The starting design is a 64-residue minibinder directed at a phospholipase D-like domain-containing protein from Deinococcus radiodurans.

Target sequence: MRLGRHGIREVINFLQTCNTNGNLPDKIFIVSPYYTHAAGNKLLVSLINKGVKVSVLIQSEAWDNGSPSINQKLIIDLNNAVGKSIVKKCDDLHAKIFIFSYPDGSRETWIGSSNFTFKADGKIYYNSRKNIETIEKIVIDSQIEAELRQMWKSGVFV

Starting binder sequence: VNASDASLPDSFYLLDEDGNDERAQERPRSIVREAEVLAREDGVVWYELVFNDGRTYIAFSLED

The binder meets the target with a loop and one face of a β-sheet. In the loop, Asp21 hydrogen-bonds to target Thr36 and to the backbone of Phe118 and Lys119, while Arg23 forms a salt bridge with target Glu61. Binder Ala24 and Glu26 pair backbone to backbone with target Ile70 and Pro68. From the sheet, Tyr13, Val44, Trp46 and Phe60 cover a largely nonpolar patch that includes target Ala38, Ile70 and Phe118.

All complexes described here are computer models, and the binding outcomes drawn from them are predictions, not measurements. Each variant is built on the current lead, the best design so far, and compared with it.

## Variant 1: position 62

Leu62Val is predicted to strengthen binding. On the binder's fifth strand, leucine packs against target Lys73, whereas valine only grazes it, along with Ala38, Lys42 and Ile70. No substantial new contact explains the gain, though a compact, β-branched residue may suit both the strand and the available space. This variant becomes the current lead.

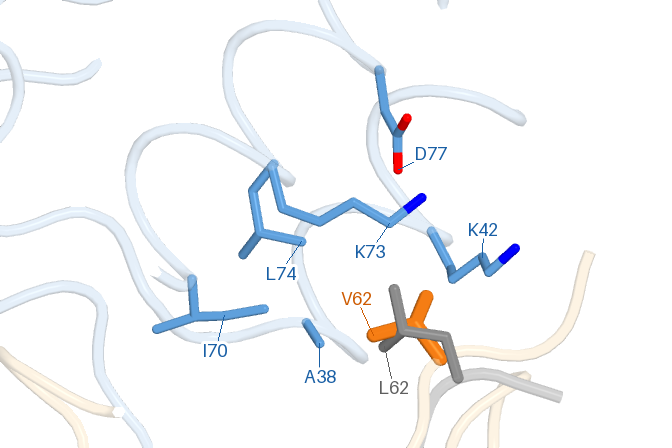
Leu62Val near target Ala38, Lys42, Ile70 and Lys73, with the old side chain gray, the new one orange and the target blue. Throughout, dashed lines are the polar contacts of just the one model drawn; some don't hold up in repeat predictions, and the text doesn't count them.

## Variant 2: position 22

Glu22Asp is predicted to weaken binding. Both loop residues rest against target Tyr34 and make a backbone hydrogen bond to Asn71, and binder Val62 now packs on target Ala38. These contacts do not account for the loss. Glu22 stays.

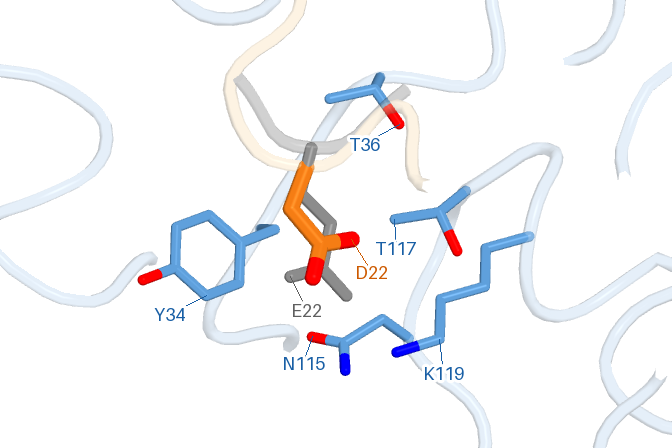
Glu22Asp beside target Tyr34, Thr36 and Thr117.

## Variant 3: four strand positions

For Tyr13Phe/Leu38Arg/Ile58Gln/Phe60Asn, predicted binding weakens sharply, and no reliable complex emerges. In the lead, Tyr13 lies against target Ile70 and Lys73, Ile58 against Tyr126, and Phe60 against Ile70 and Phe118; binder Leu38 has no consistent contact. Polar amides at 58 and 60 probably cover these greasy surfaces poorly, but no single mutation can be blamed.

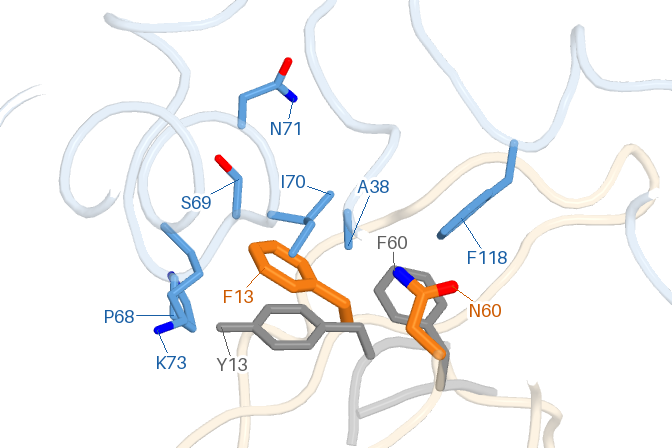
Tyr13Phe and Phe60Asn laid onto the earlier design's pose, near target Ile70, Lys73 and Phe118.

## Variant 4: loop positions 19, 22, 24 and 42

Gly19Ile/Glu22Leu/Ala24Met/Asp42Tyr is predicted to weaken binding greatly, leaving the binder's placement uncertain. Gly19 had brushed target Lys119 and Ser128, Glu22 and Ala24 had bonded to Asn71 and Ile70, and Asp42 had hydrogen-bonded to Gln16. Bulkier, more hydrophobic side chains may distort the loops that present these contacts.

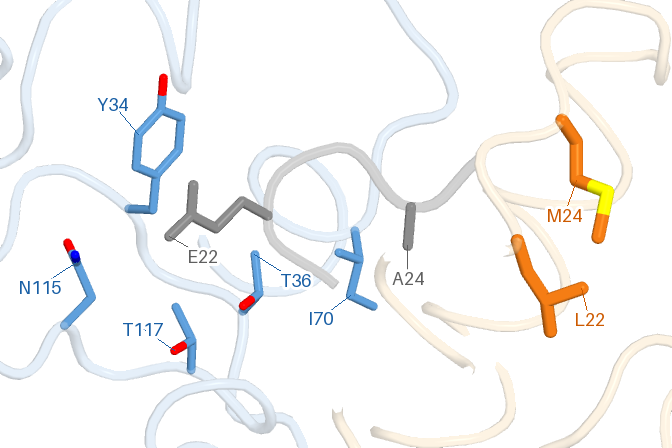
Glu22Leu and Ala24Met laid onto the earlier design's pose, near target Tyr34, Thr36 and Ile70.

## Variant 5: positions 18, 21, 23 and 62

A large drop in predicted binding follows Asp18Tyr/Asp21Leu/Arg23Trp/Val62Leu, with no dependable binding arrangement. Leucine cannot reproduce the side-chain hydrogen bonds of Asp21 around target Thr36, Phe118 and Lys119, and tryptophan cannot form a salt bridge with target Glu61. These losses plausibly add to the cost of undoing Val62.

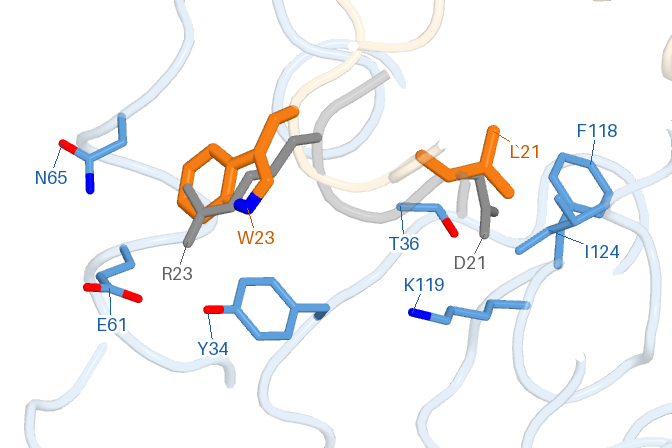
Asp21Leu and Arg23Trp among target Tyr34, Thr36, Glu61, Phe118 and Lys119.

## Variant 6: positions 13, 41, 42 and 63

Tyr13His/Glu41Ile/Asp42Lys/Glu63Lys is predicted to weaken binding severely, and the model cannot place it with confidence. Binder Glu41 had paired with target Lys123, and Glu63 had made a backbone hydrogen bond to target Lys42. Removing three acids and adding two lysines near these positive residues may be costly, as may shrinking the ring that covers target Ile70.

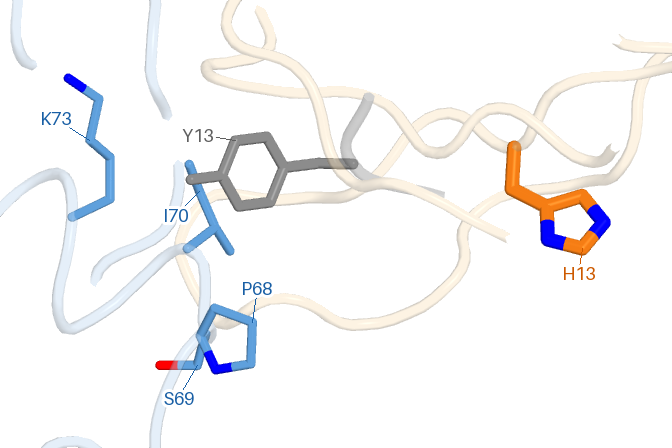
Tyr13His laid onto the earlier design's pose, near target Ser69, Ile70 and Lys73.

## Variant 7: position 63

Glu63Trp is expected to weaken binding. Near the binder's C-terminus, the backbone hydrogen bond to target Lys42 survives, and the indole finds nothing to pack against. The contacts leave the result unexplained, although the lost negative charge could matter. Glu63 stays.

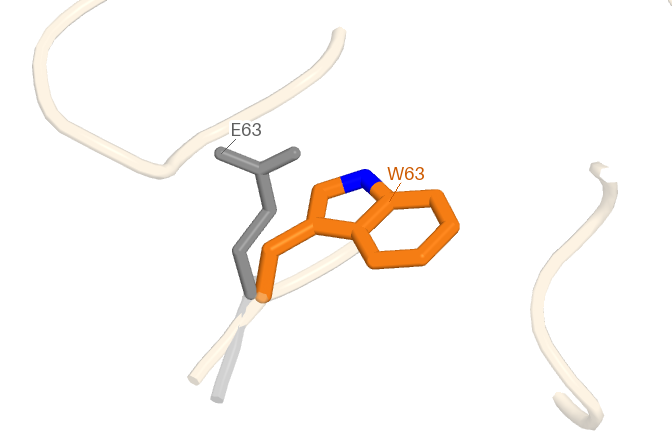
Glu63Trp, with no target residue close enough to be drawn.

## Variant 8: positions 18, 24, 43 and 60

With Asp18Gly/Ala24Gly/Gly43Glu/Phe60Asn, predicted binding weakens markedly and no convincing complex forms. Asp18 and Ala24 had made backbone hydrogen bonds to target Lys119 and Ile70. Glycine can make such bonds too, but its flexibility may loosen the loop, while Asn60 removes an aromatic ring from the nonpolar patch.

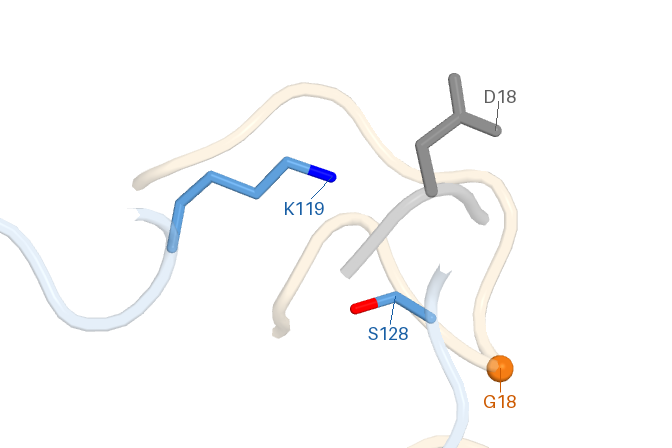
Asp18Gly laid onto the earlier design's pose, near target Lys119 and Ser128.

## Variant 9: positions 22, 24, 60 and 63

Glu22Ser/Ala24Asn/Phe60Leu/Glu63Thr is also predicted to weaken binding greatly, with its position on the target unresolved. It alters the binder residues that touch target Tyr34, Ile70, Phe118 and Lys42. Both Ala24 and Phe60 had packed on Ile70, so poorer coverage of that side chain is one possible cause.

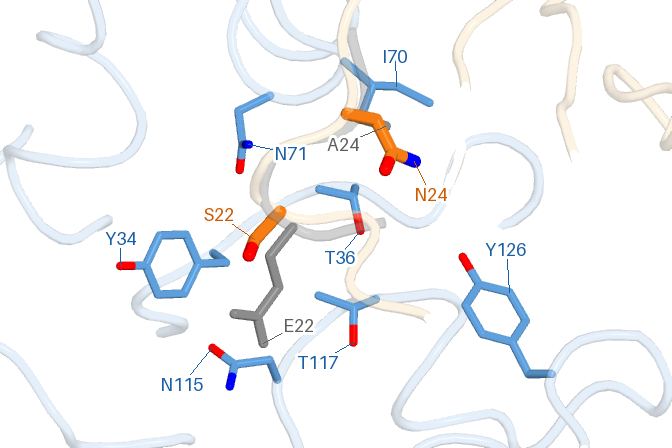
Glu22Ser and Ala24Asn near target Tyr34, Ile70 and Asn71.

## Variant 10: positions 15, 23, 38 and 60

Leu15Phe/Arg23Tyr/Leu38Lys/Phe60Tyr is predicted to weaken binding substantially. Binder Phe15 reaches target Phe118, Tyr60 keeps the old ring's contacts, and Lys38 makes no lasting contact. Tyr23 still hydrogen-bonds to target Tyr34 but cannot supply the salt bridge to Glu61, and binder Glu26 loses its backbone bond to target Pro68. Added aromatic packing apparently fails to offset these polar losses.

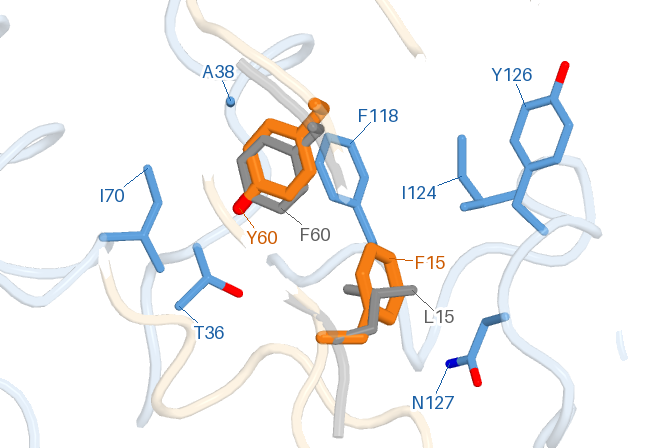
Phe60Tyr and Leu15Phe near target Ile70, Phe118 and Tyr126.

## Variant 11: position 58

Ile58His leaves predicted binding essentially unchanged. Either side chain on the fifth strand packs against target Tyr126, suggesting that this contact accepts a polar ring as readily as an aliphatic group. Elsewhere, binder Val62 gains packing and Asp18 loses a backbone hydrogen bond. The current lead keeps Ile58.

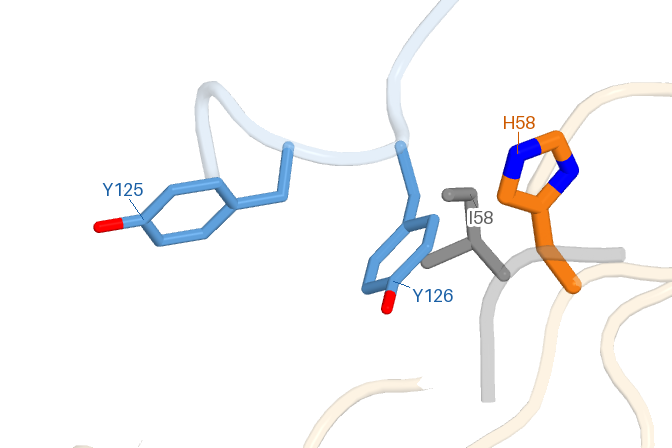
Ile58His beside target Tyr125 and Tyr126.

## Variant 12: positions 26, 27, 39 and 58

Glu26Leu/Arg27Ile/Ala39Arg/Ile58His is predicted to strengthen binding. On the third strand, binder Ala39 had no stable contact in the lead, whereas arginine hydrogen-bonds to the backbone of target Ile124 and Tyr125 and lies against Tyr125. Nearby, binder Asp42 gains a salt bridge to target Lys123 and a hydrogen bond to Tyr125.

Leu26 keeps the backbone bond to target Pro68 and adds nonpolar packing there, His58 touches target Tyr126 and Asn127, and Ile27 stays out of contact. Binder Val44 and Phe60 draw away from target Phe118. Since Ile58His alone is neutral, Arg39 and Leu26 are plausible contributors, but neither is tested separately. All four mutations pass into the new lead.

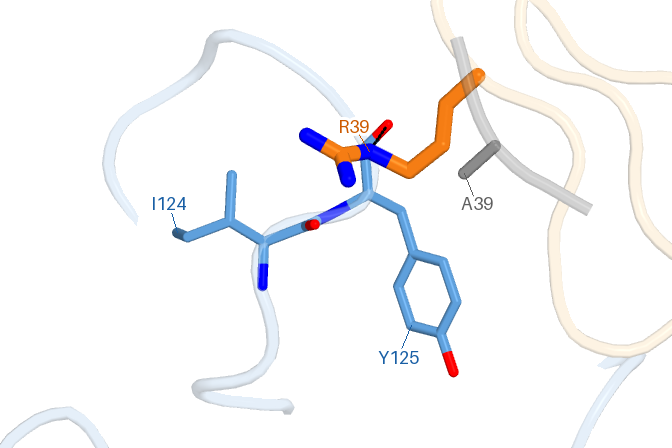
Ala39Arg beside target Ile124 and Tyr125.

## Variant 13: position 23

On its own, Arg23Ile is predicted to weaken binding. The loop arginine hydrogen-bonds to target Tyr34 and pairs with Glu61, while isoleucine engages neither. Several binder sheet residues gain packing, yet the variant still falls behind, suggesting that this site needs a long, positive hydrogen-bond donor. Arg23 stays.

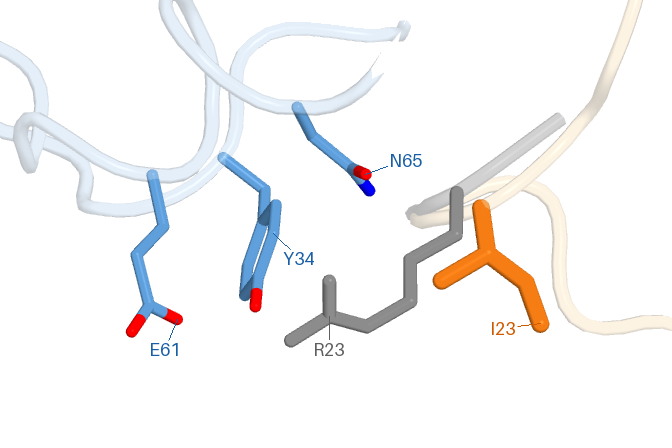
Arg23Ile near target Tyr34, Glu61 and Asn65.

## Variant 14: positions 15, 43, 44 and 62

Predicted binding weakens steeply with Leu15Phe/Gly43Tyr/Val44Ile/Val62Asp. Binder Phe15 adds packing on target Phe118, Tyr43 packs on target Lys42 and Leu43, and Ile44 keeps valine's contacts. Asp62 gains a salt bridge to target Lys73 but gives up packing on Ala38 and sits close to the like charge of Asp77. That repulsion may contribute, as may the lost hydrogen bonds from binder Gly19 and Arg23.

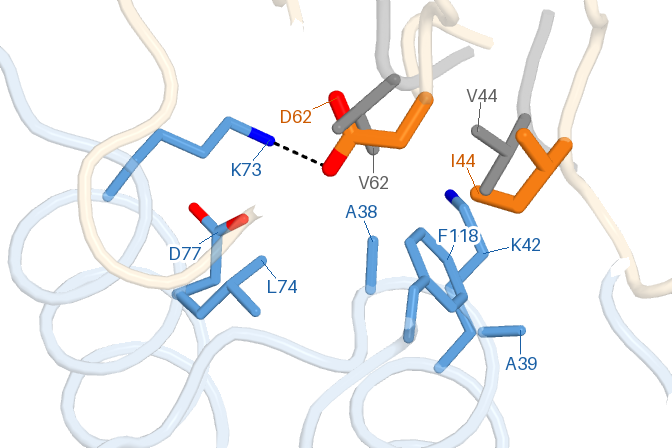
Val62Asp and Val44Ile near target Ala38, Ala39, Lys73 and Asp77.

## Variant 15: positions 20, 23, 24 and 39

Asn20Gly/Arg23Ile/Ala24Lys/Arg39Lys is predicted to weaken binding considerably. Binder Gly20 loses contact with target Lys119, Ile23 with Tyr34 and Glu61, and Lys39 with Ile124 and Tyr125. Lys24 only skims target Ile70, without the backbone bond. The drop exceeds that of Arg23Ile alone, so the other mutations probably add to the cost.

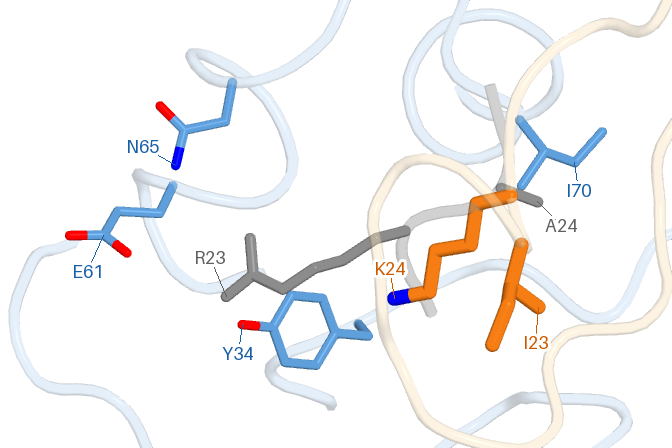
Ala24Lys and Arg23Ile near target Tyr34, Glu61 and Ile70.

## Variant 16: positions 20, 23, 58 and 62

Asn20Asp/Arg23His/His58Lys/Val62Ile is expected to weaken binding. Binder Asp20 gains a salt bridge to target Lys119, and Ile62 adds packing on Lys73. However, His23 merely rests on target Tyr34, without arginine's polar bonds, and Lys58 leaves Tyr126 and Asn127. The losses seem to outweigh the gains.

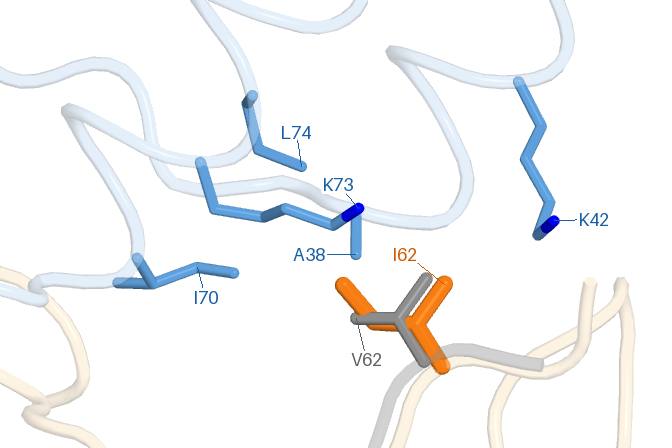
Val62Ile among target Ala38, Lys42, Ile70 and Lys73.

## Variant 17: positions 23, 39, 58 and 62

Weaker binding is predicted for Arg23Asn/Arg39Lys/His58Lys/Val62Leu. Binder Asn23 does not reach target Glu61, Lys58 loses its packing, and Leu62 trades target Ala38 for Lys73. Lys39 again misses the backbone of target Ile124 and Tyr125, hinting that arginine's branched set of hydrogen-bond donors matters beyond its charge.

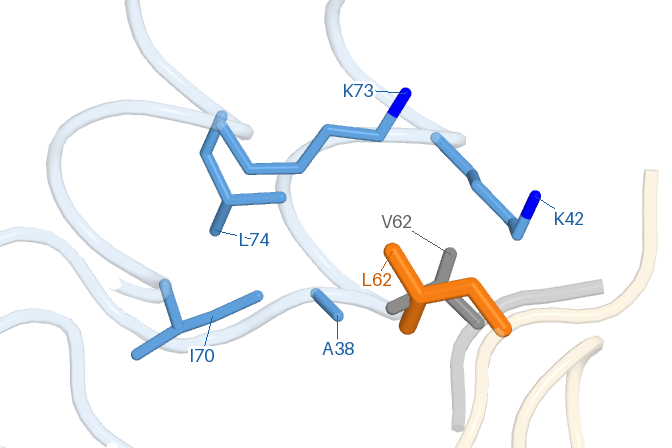
Val62Leu among target Ala38, Lys42, Ile70 and Lys73.

## Variant 18: positions 22, 41, 43 and 63

Glu22Thr/Glu41Gln/Gly43Val/Glu63Arg is predicted to weaken binding heavily. Binder Thr22 preserves the old contacts, and Val43 packs on target Ala39 and Lys42. Gln41 exchanges the salt bridge with target Lys123 for hydrogen bonds to the target backbone, while Arg63 loses the bond to Lys42. Removing three acids beside a lysine-rich surface is a possible cause.

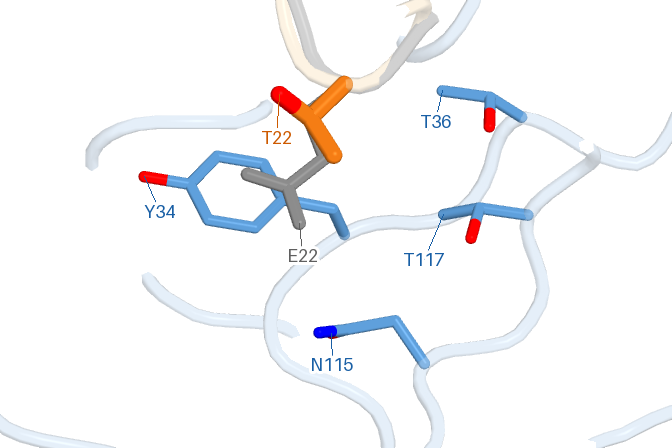
Glu22Thr beside target Tyr34, Thr36 and Thr117.

## The resulting design

The best design is variant 12, which carries Glu26Leu/Arg27Ile/Ala39Arg/Ile58His/Leu62Val. Its interface is modeled with confidence, and its predicted binding is far stronger than that of the starting design.

Final binder sequence: VNASDASLPDSFYLLDEDGNDERAQLIPRSIVREAEVLRREDGVVWYELVFNDGRTYHAFSVED

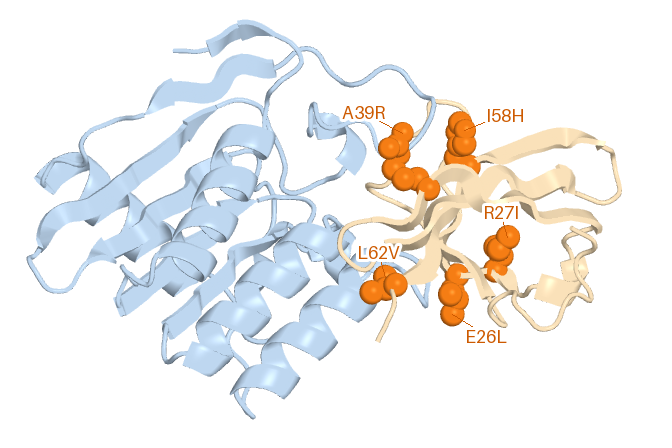
The whole final complex, with the target pale blue, the binder pale orange and the side chains that differ from the start as orange spheres.

## What the target asks of a binder

Single mutations give the clearest guidance. The predictions favor arginine at binder position 23, reaching target Tyr34 and Glu61, and a compact valine at 62, beside target Ala38. They prefer glutamate to aspartate at 22 and to tryptophan at 63, for reasons the contacts leave open. Position 58 accepts isoleucine or histidine against target Tyr126.

Other preferences rest on combined mutations and modeled contacts, and are less certain. The binder loop appears to need Asp21 for hydrogen bonds around target Thr36, Phe118 and Lys119, and a small Ala24 against Ile70. On the sheet, the models favor aromatic Tyr13, Trp46 and Phe60 over target Ile70 and Phe118, with Val44 against Ala38 and Ala39. They also favor Leu26 on target Pro68, Arg39 along the backbone of target Ile124 and Tyr125, and acids at 41 and 42 facing target Lys123.

The predictions disfavor crowding or loosening the binder loop, stripping acids that face target lysines, and placing a negative charge near target Asp77. Extra packing does not appear to repay the loss of well-placed polar bonds.